A histidine sits near the end of a helix on this target, exposed enough that a binder can reach it from several directions at once. It has an aromatic ring that can pack and polar nitrogens that can hydrogen-bond, and oily and charged neighbors lie close by. The target was an antibiotic biosynthesis monooxygenase from bacteria, and the sequence shown may be one domain of it. The binder was a nanobody, a single antibody domain that makes much of its contact through three loops, CDR1 to CDR3. Structures and outcomes alike were computed: a prediction model's judgment of the interface, not a laboratory assay, decided how each candidate was labeled.

Target: MKRVLMALLALAFAACGQQSKVDMQEKYEDRLVRLSKIEVYEEYLDEYLSFVGEVGRTSVEQEEGVLTLFSVQEKERPCHITILEIYADRAAYEHHIATPHFQKYKQGTLHMVKSLELCDGKALVPDMLIKNK

Starting nanobody: QVQLQESGGGLVQAGGSLRLSCAVSGSTISINIMDWYRQAPGKQRELVASLTRGGIAYYADSVKGRFTITRDNAKNTVYLQMNSLKPEDTAVYYCHARRYIGPGFDYLEHYWGQGTQVTVSS

Modelled complex:
Amino acid sequence: MKRVLMALLALAFAACGQQSKVDMQEKYEDRLVRLSKIEVYEEYLDEYLSFVGEVGRTSVEQEEGVLTLFSVQEKERPCHITILEIYADRAAYEHHIATPHFQKYKQGTLHMVKSLELCDGKALVPDMLIKNK
Amino acid sequence: QVQLQESGGGLVQAGGSLRLSCAVSGSTISINIMDWYRQAPGKQRELVASLTRGGIAYYADSVKGRFTITRDNAKNTVYLQMNSLKPEDTAVYYCHARRYIGPGFDYLEHYWGQGTQVTVSS
């Protein structure tokens, strides 16, 4: 009885430890990371910036699986915006594109976008965060 | 696979009218935005008008009130009605289509016609 229990506990600890390492590696490896490179027509720039700011803020605040939607406007080419997108996994991305705030952004800006390029990528330092200061 | 063919260009007197047509081949293809562009000699190509799949039209300030974009879904044809034409409207006019691909609208495809010349004499 005690020997069988100790063997089960040892297997449980070994399985638990191995599962924890696998879970952490899968968590980082499962992240969807991409750059969205967007060019808008000049006449829509100000309106587009309002849409992209709103969807980014709303998504990060409301969706646990949206780790960032960090948008950057180029100074030399103000109609060029790049968004760093990081999702916890594919399921988080699929949930995000079904949300009302994503649909409001996408449907409201379809005519504003002159060009769009998506670059799938890997985070080089996956646990790096923007400091809140 | 998507092909766009413009017609209806020509020579017109200032103050006159023309209607450009753009025939779209591949009627089963989902196109989100239809556009008209123009390019005058020595200038960059500029967006003139856009028409969403939902029927909302947008115009450049230079043509607002004079040009009208419309679509006939039965004929898969987009029109640009150009009224009160000015010599400054002289350009090659291009039909253009924007098609978004994927469930997140992740990819944007562009299709261009070959252009039709509009010349407005003073």
């Amino acid at each position: 009885m005690k020997r069988v229990l100790m063997a089960l506990l040892a297997l449980a600890f070994a399985a638990c430890g191995q599962q924890s390492k696998v879970d952490m590696q899968e968590k980082y490896e499962d992240r969807l990371v991409r750059l969205s490179k967007i060019e808008v027509y000049e006449e829509y720039l100000d309106e587009y910036l309002s849409f992209v700011g709103e969807v980014g803020r709303t998504s990060v605040e409301q969706e646990e699986g949206v780790l960032t939607l960090f948008s950057v406007q180029e100074k030399e080419r103000p109609c060029h915006i790049t968004i760093l997108e990081i999702y916890a996994d594919r399921a988080a991305y699929e949930h995000h594109i079904a949300t009302p705030h994503f649909q409001k952004y996408k449907q409201g800006t379809l005519h504003m976008v002159k060009s769009l390029e998506l670059c799938d990528g890997k985070a080089l330092v996956p646990d790096m965060l923007i400091k809140n200061k | 696979q998507v092909q766009l063919q413009e017609s209806g260009g020509g020579l017109v007197q200032a103050g006159g009218s023309l209607r450009l047509s753009c025939a779209v081949s591949g009627s089963t293809i989902s196109i989100n935005i239809m556009d008209w562009y123009r390019q005058a000699p020595g200038k960059q190509r500029e967006l003139v008008a856009s028409l969403t799949r939902g029927g909302i039209a947008y115009y450049a300030d230079s043509v607002k009130g004079r040009f009208t974009i419309t679509r006939d879904n039965a004929k898969n044809t987009v029109y640009l009605q150009m009224n009160s034409l000015k010599p400054e409207d002289t350009a090659v006019y291009y039909c253009h289509a924007r098609r978004y691909i994927g469930p997140g609208f992740d990819y944007l495809e562009h299709y261009w016609g070959q252009g039709t010349q509009v010349t407005v004499s003073s």

Residues were numbered sequentially along each chain as shown, not by an antibody scheme. The histidine was the target's His111. In the starting model, the binder's Ile33, Tyr58 and Arg98 all packed against it. The long CDR3 loop ran on from there, along the target's helix and across to Arg34 and the strand residues Ser115, Leu116 and Leu118. The starting design was the first incumbent, and each candidate was compared with the incumbent of its moment.

The first candidate carried the mutation Arg98 to Phe, in CDR3. The binder's Arg98 packed on the target's Tyr41 and His111, and its side chain hydrogen-bonded to the backbone of His111 and Val113. The mutation was predicted to be severely damaging, and the incumbent stayed. The model did not settle on a placement for Phe98, so no new contacts could be read. A likely reason is that phenylalanine offers a ring for packing but cannot make the side-chain hydrogen bonds that arginine made.

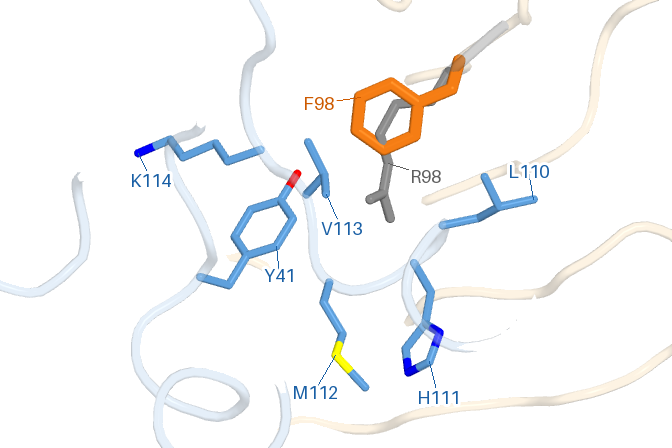
Arg98 to Phe laid onto the earlier design's pose, near the target's Tyr41, His111 and Val113, with the old side chain gray, the new one orange and the target's residues blue. Dashes in these pictures mark polar contacts in a single prediction; the discussion ignores those that don't recur across predictions.

Next came Pro103 to Trp, further along CDR3. Pro103 was a small, rigid residue that packed on the target's Ile97. With tryptophan there, the candidate was predicted to bind far more weakly than the incumbent, which was kept. Trp103 only grazed Ile97, despite being much larger. Perhaps the space that suited a compact proline could not take so bulky a side chain.

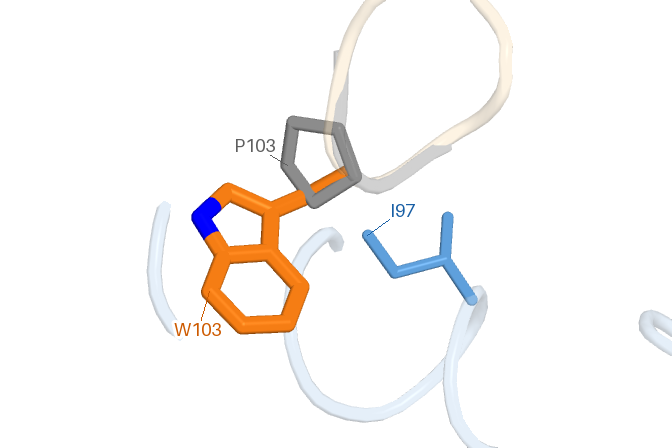
Pro103 to Trp beside the target's Ile97.

Another candidate changed Tyr100 to Ile. In the incumbent, the binder's Tyr100 did two jobs at the target's Leu110: its ring packed on the residue, and its side chain hydrogen-bonded to that residue's backbone. The change was predicted to be highly damaging, so the incumbent was unchanged. Ile100 had no reliable placement in the model. Isoleucine is oily enough to sit near a leucine but has no polar group in its side chain, so the loss of the hydrogen bond is a plausible cause.

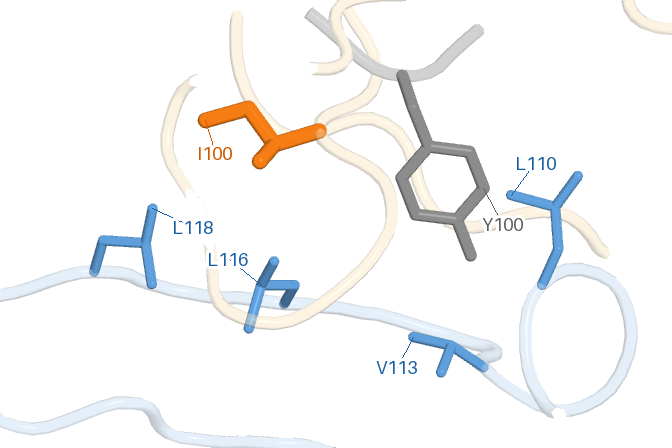
Tyr100 to Ile near the target's Leu110, Val113, Leu116 and Leu118.

Two neighboring mutations were then made together, Gly104 to Lys and Phe105 to Leu. Gly104 lay lightly against the target's Tyr93, Ile97, Phe102 and Lys106. Phe105 packed on Lys106 and Leu110, while its backbone hydrogen-bonded to Lys106. The pair was predicted to bind far more weakly, and the incumbent held its place. Neither new residue could be placed with confidence. One possible problem was the new lysine, whose positive charge would have sat near the target's own Lys106, but the pair did not show which mutation did the harm.

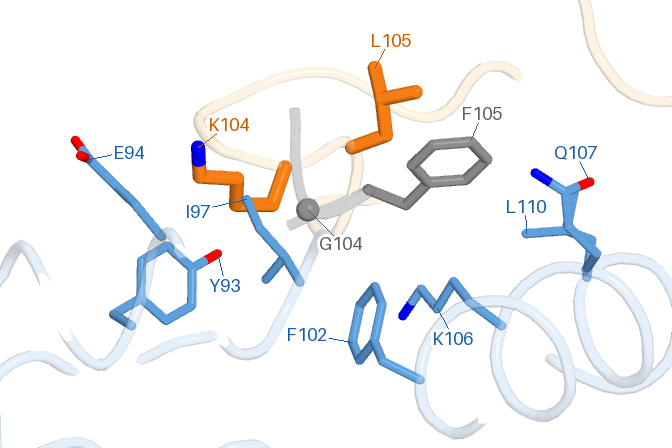
Gly104 to Lys and Phe105 to Leu laid onto the earlier design's pose, near the target's Tyr93, Ile97, Phe102, Lys106 and Leu110.

Tyr100 was revisited with Tyr100 to Arg. The residue being replaced still packed on the target's Leu110 and hydrogen-bonded to its backbone. Arginine was predicted to be strongly damaging here, and the incumbent remained. Again the model gave no dependable position for the new side chain. Arginine can form hydrogen bonds, so that ability alone was apparently not enough; it lacks tyrosine's ring and brings a charge up to an oily leucine.

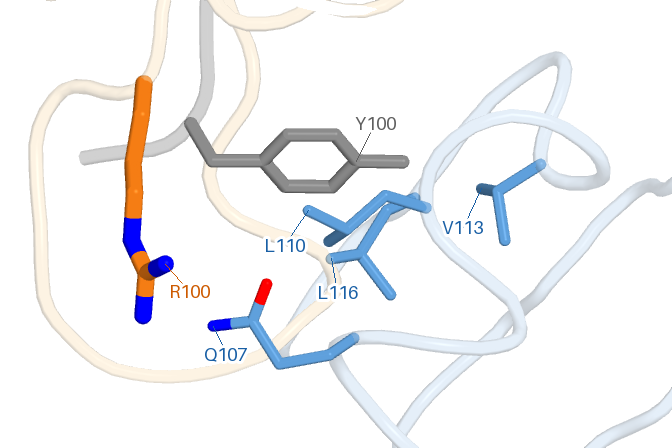
Tyr100 to Arg laid onto the earlier design's pose, near the target's Gln107, Leu110, Val113 and Leu116.

Attention moved to CDR1 with Ile33 to Leu. The binder's Ile33 packed on the target's Leu110 and His111. This candidate was predicted to bind more tightly, and it became the new incumbent. Leu33 packed on the same two residues, while elsewhere the binder's Leu108 lost its packing on the target's Leu116. The contact list therefore does not explain the gain. Leucine and isoleucine are equally oily and differ only in where they branch, so a better fit of shape is a reasonable guess.

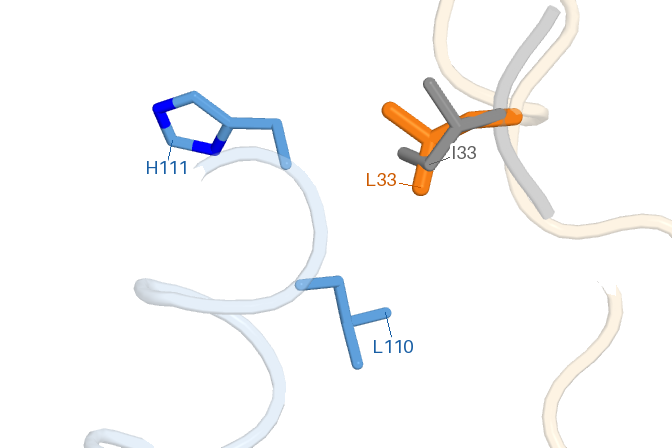
Ile33 to Leu against the target's Leu110 and His111.

From that incumbent, a candidate combined Tyr58 to His, in CDR2, with Asp106 to Glu, in CDR3. Tyr58 packed on the target's His111. Asp106 formed a salt bridge with Arg34, hydrogen-bonded to Tyr93 and packed on Leu118. Together the mutations were predicted to be damaging, though less drastically than most of the earlier failures, and the incumbent stayed. His58 packed on Tyr44 in place of His111. Glu106 kept its contacts with Tyr93 and Leu118 and added packing on Tyr93, but lost the salt bridge; Leu108 regained Leu116. Histidine's smaller ring may have been a poorer partner for His111, but the combination left the blame unassigned.

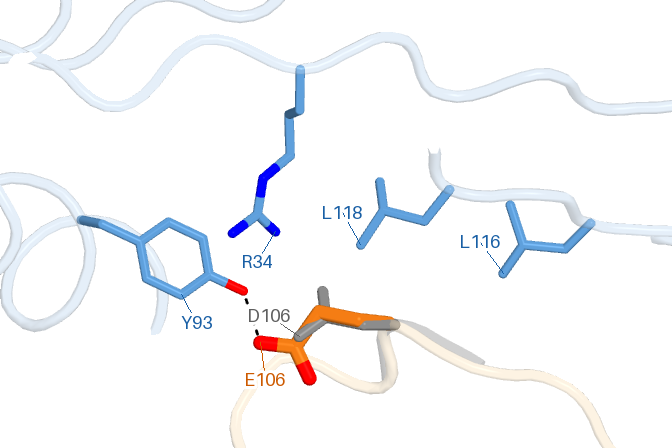
Asp106 to Glu near the target's Arg34, Tyr93, Leu116 and Leu118.

Tyr58 to His was also paired with Leu108 to Tyr. In the incumbent, Tyr58 packed on the target's His111, and Leu108 packed on Ser115. The candidate was predicted to bind far more weakly and was set aside. The model was unsure where either new side chain belonged. Tyrosine is larger than leucine and carries a polar group, which may not have suited the spot by the target's strand, but the pair did not isolate that effect.

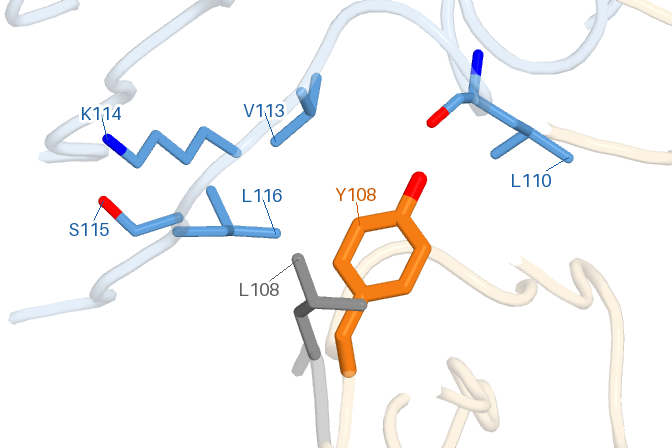
Leu108 to Tyr laid onto the earlier design's pose, near the target's Leu110, Lys114, Ser115 and Leu116.

A further candidate restored Leu33 to Ile and added Gly104 to Ala. Leu33 packed on the target's Leu110 and His111, while Gly104 only brushed Tyr93, Ile97, Phe102 and Lys106. The pair was predicted to bind more weakly, and the incumbent was retained. Ile33 packed on the same residues as before, and Ala104 gained packing on Ile97 and Phe102. More contact did not bring a better prediction. Since the opposite swap at position 33 had helped on its own, undoing it probably accounted for some of the loss; the share due to alanine stayed unknown.

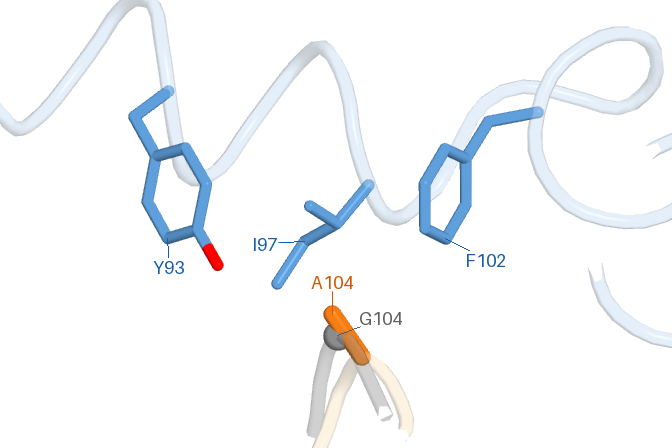
Gly104 to Ala near the target's Tyr93, Ile97 and Phe102.

Asp106 to Glu returned, this time alongside Thr28 to Ile in CDR1. Thr28 had no steady contact with the target. Asp106 held its salt bridge with Arg34, its hydrogen bond to Tyr93 and its packing on Leu118. The combination was predicted to be advantageous, and it became the incumbent. Ile28 still touched nothing steadily. Glu106 gave up the salt bridge but kept Tyr93 and Leu118, adding packing on Tyr93, and Leu108 again packed on Leu116. Glutamate's longer side chain may have helped it lie against Tyr93. The contacts pointed to position 106, yet Thr28 to Ile was never separated from it.

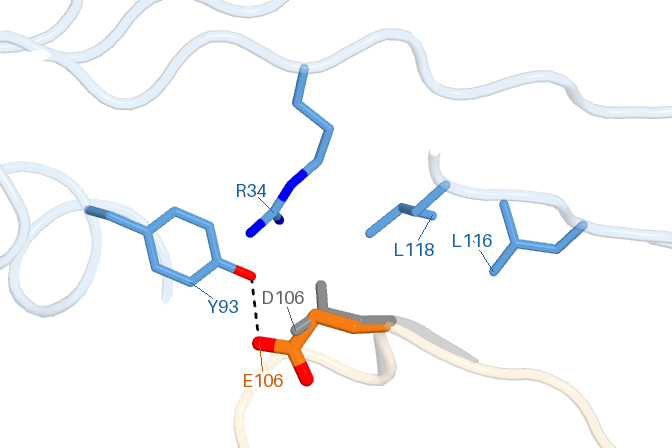
Asp106 to Glu near the target's Arg34, Tyr93, Leu116 and Leu118.

Another pair joined Tyr58 to His with Phe105 to Gly. Tyr58 packed on the target's His111. Phe105 packed on Lys106, Gln107 and Leu110, and its backbone hydrogen-bonded to Lys106. The result was predicted to be severely damaging, and the incumbent was kept. His58 looked well occupied, packing on and hydrogen-bonding to both Tyr44 and His111. Gly105 kept the backbone hydrogen bond but lost all the side-chain packing. Tyr100 gained packing on Lys106, while Glu106 lost its packing on Tyr93. The missing phenylalanine ring is a likely contributor, although the two mutations were not tested apart.

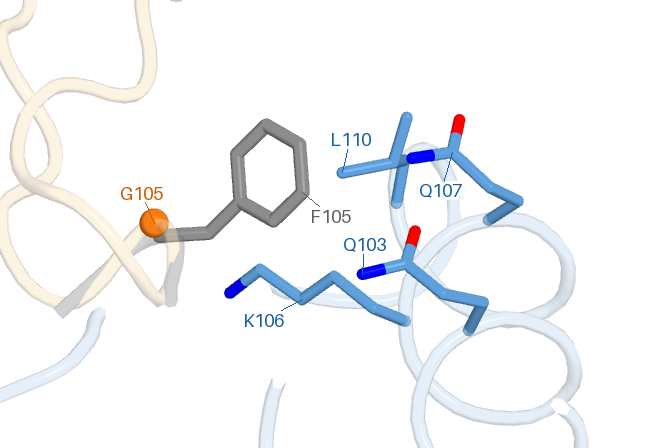
Phe105 to Gly near the target's Gln103, Lys106, Gln107 and Leu110.

In CDR2, Gly54 to Asp was combined with Ile56 to Thr. Neither original residue made a steady contact with the target. The candidate was predicted to bind more tightly and took over as incumbent. Asp54 and Thr56 did not touch the target steadily either, so the contacts offer no explanation. Both changes added polarity to the loop, but whether that mattered, and which mutation helped, could not be told.

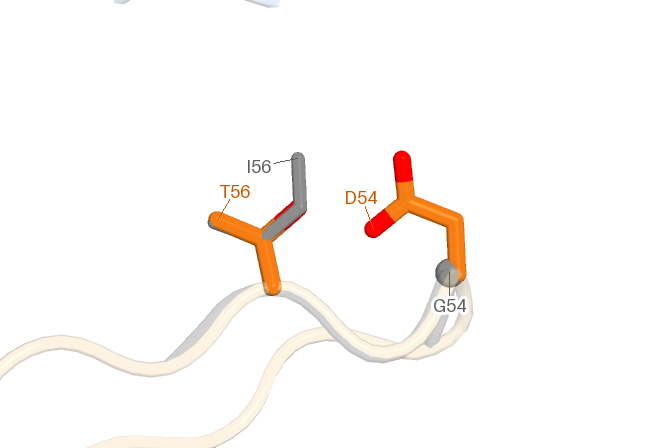
Gly54 to Asp and Ile56 to Thr, with no target residue close enough to be drawn.

Leu33 to Ile was tried again, now with Leu108 to Pro. Leu33 packed on the target's Leu110 and His111; Leu108 packed on Ser115 and Leu116. The pair was predicted to be profoundly damaging, and the incumbent stood. Neither replacement had a trustworthy placement. Proline is smaller than leucine and stiffens the backbone, so it may have disturbed the loop, though the two mutations were again confounded.

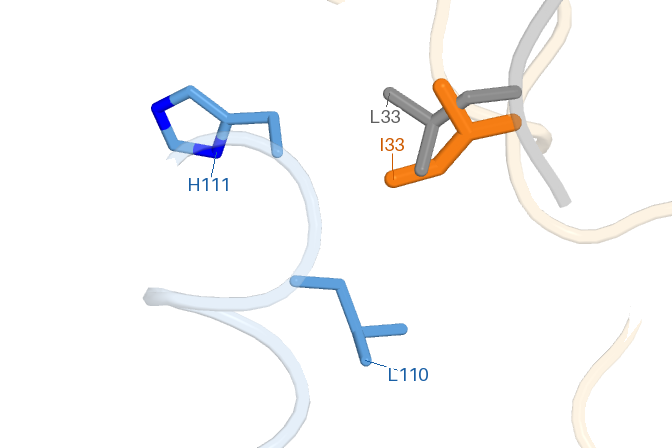
Leu33 to Ile against the target's Leu110 and His111.

Arg99 to Lys was a single change in CDR3. Arg99 had no steady contact with the target. The mutation was predicted to be tolerated, with the candidate about level with the incumbent, which was not replaced. Lys99 also made no steady contact. Keeping the positive charge at a position away from the interface would be expected to change little.

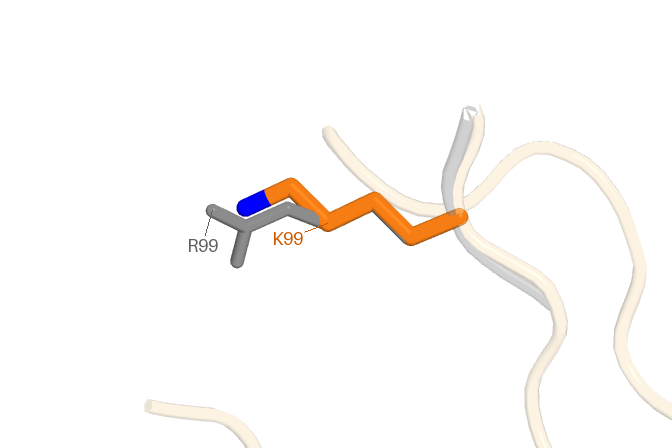
Arg99 to Lys, with no target residue close enough to be drawn.

A CDR3 pair followed: Pro103 to Tyr and Phe105 to Arg. Pro103 packed on the target's Ile97, and Phe105 packed on Lys106 and Leu110 while its backbone hydrogen-bonded to Lys106. The candidate was predicted to bind far more weakly, leaving the incumbent in place. Neither new side chain could be located reliably. Arginine would have brought a positive charge toward the target's Lys106, a plausible source of repulsion, but tyrosine at 103 may have done harm as well.

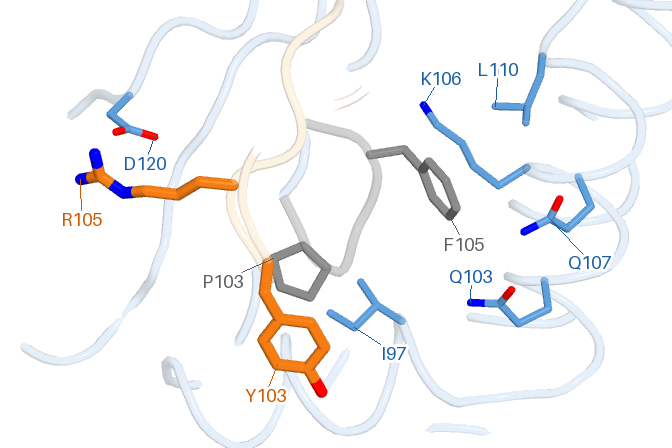
Pro103 to Tyr and Phe105 to Arg laid onto the earlier design's pose, near the target's Ile97, Lys106, Gln107 and Leu110.

One candidate put Tyr58 to His together with Glu106 to Asp. Tyr58 packed on the target's His111, and Glu106 hydrogen-bonded to Tyr93 and packed on Tyr93 and Leu118. The pair was predicted to be damaging, and the incumbent was kept. His58 still packed on His111. Asp106 recovered the salt bridge with Arg34 and kept Tyr93's hydrogen bond and Leu118, but no longer packed on Tyr93. The regained salt bridge did not rescue the candidate; the shorter acid's lost packing may have counted against it, as may the histidine.

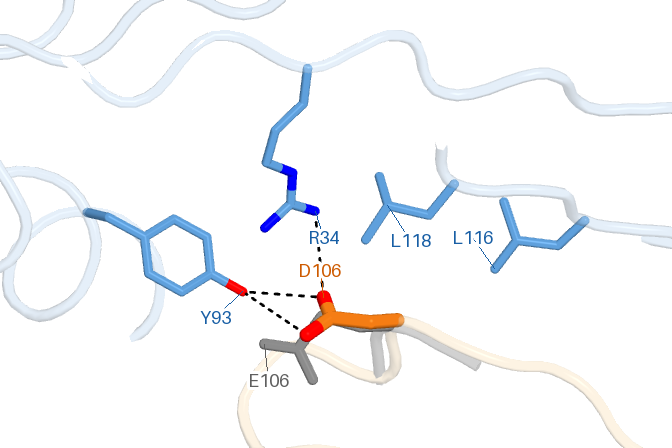
Glu106 to Asp near the target's Arg34, Tyr93, Leu116 and Leu118.

Arg98 to Phe also appeared with Tyr100 to His. Arg98 packed on the target's Tyr41 and His111, and its side chain hydrogen-bonded to the backbone of Leu110, His111 and Val113. Tyr100 packed on Leu110 and hydrogen-bonded to its backbone. This candidate was predicted to bind far more weakly, and the incumbent survived. The model could not place either residue with confidence. The loss of arginine's hydrogen bonds could explain much of this, since Arg98 to Phe had been severely damaging alone; what histidine added could not be judged.

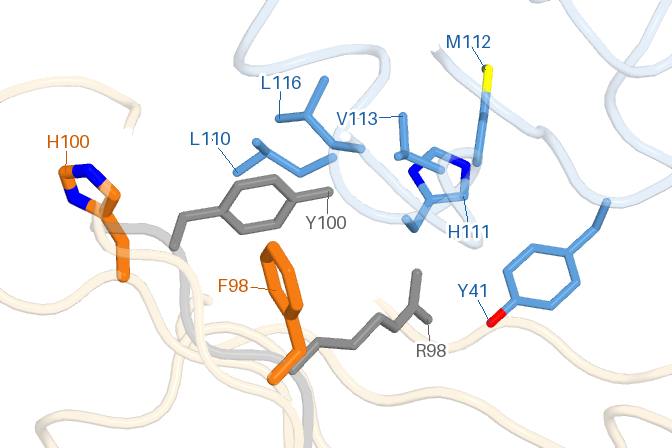
Arg98 to Phe and Tyr100 to His laid onto the earlier design's pose, near the target's Tyr41, Leu110, His111 and Val113.

The best design overall was therefore the incumbent that carried Thr28 to Ile, Ile33 to Leu, Gly54 to Asp, Ile56 to Thr and Asp106 to Glu. It was predicted to bind far more tightly than the starting nanobody, with a confidently modeled interface.

Final nanobody: QVQLQESGGGLVQAGGSLRLSCAVSGSIISINLMDWYRQAPGKQRELVASLTRDGTAYYADSVKGRFTITRDNAKNTVYLQMNSLKPEDTAVYYCHARRYIGPGFEYLEHYWGQGTQVTVSS

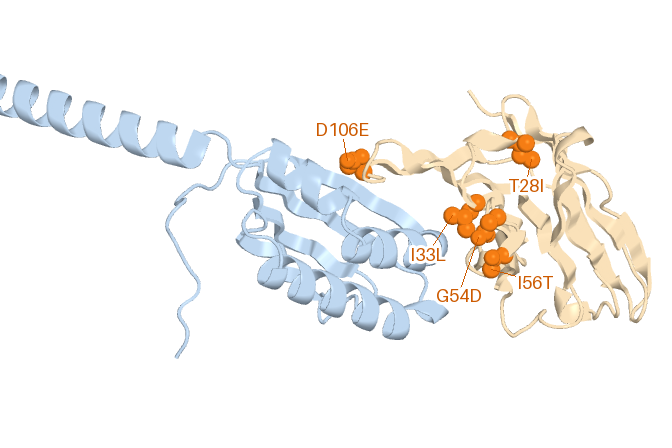
The whole final complex, with the target pale blue, the binder pale orange and the side chains that differ from the start shown as orange spheres.

What did this target want from a binder? The predictions favored an arginine at binder position 98, where its side chain could hydrogen-bond to the backbone around the target's His111 and Val113. They favored tyrosine at 100, combining a ring with a hydrogen bond at Leu110; neither an oily chain nor a charged one replaced it. At 33, leucine was preferred to isoleucine against Leu110 and His111. At 103, compact proline suited Ile97, while tryptophan was strongly disfavored and tyrosine failed in company.

Other lessons carried more doubt, because mutations came in pairs. Phenylalanine at 105 looked important for packing on Lys106 and Leu110: leucine, glycine and arginine all failed there, each beside another change. Leucine at 108 seemed to suit Ser115 and Leu116 better than tyrosine or proline. Glutamate at 106 appeared preferable to aspartate, trading the Arg34 salt bridge for packing on Tyr93. Tyrosine at 58 was the safer choice by His111, since every candidate with histidine there did worse. Glycine at 104 was best left alone, with lysine the riskier replacement.

The binder's Tyr37, Leu47 and His110 also touched the target but were never varied, so their importance stayed untested. Away from the contacts, position 99 accepted lysine, and the changes at 54 and 56 helped as a pair for reasons the contacts did not show. Overall, the predictions favored keeping the CDR3 anchors and making small, shape-conscious changes around them. They warned against putting bulk at 103, removing the hydrogen-bonding side chains at 98 and 100, or bringing positive charge close to the target's Lys106.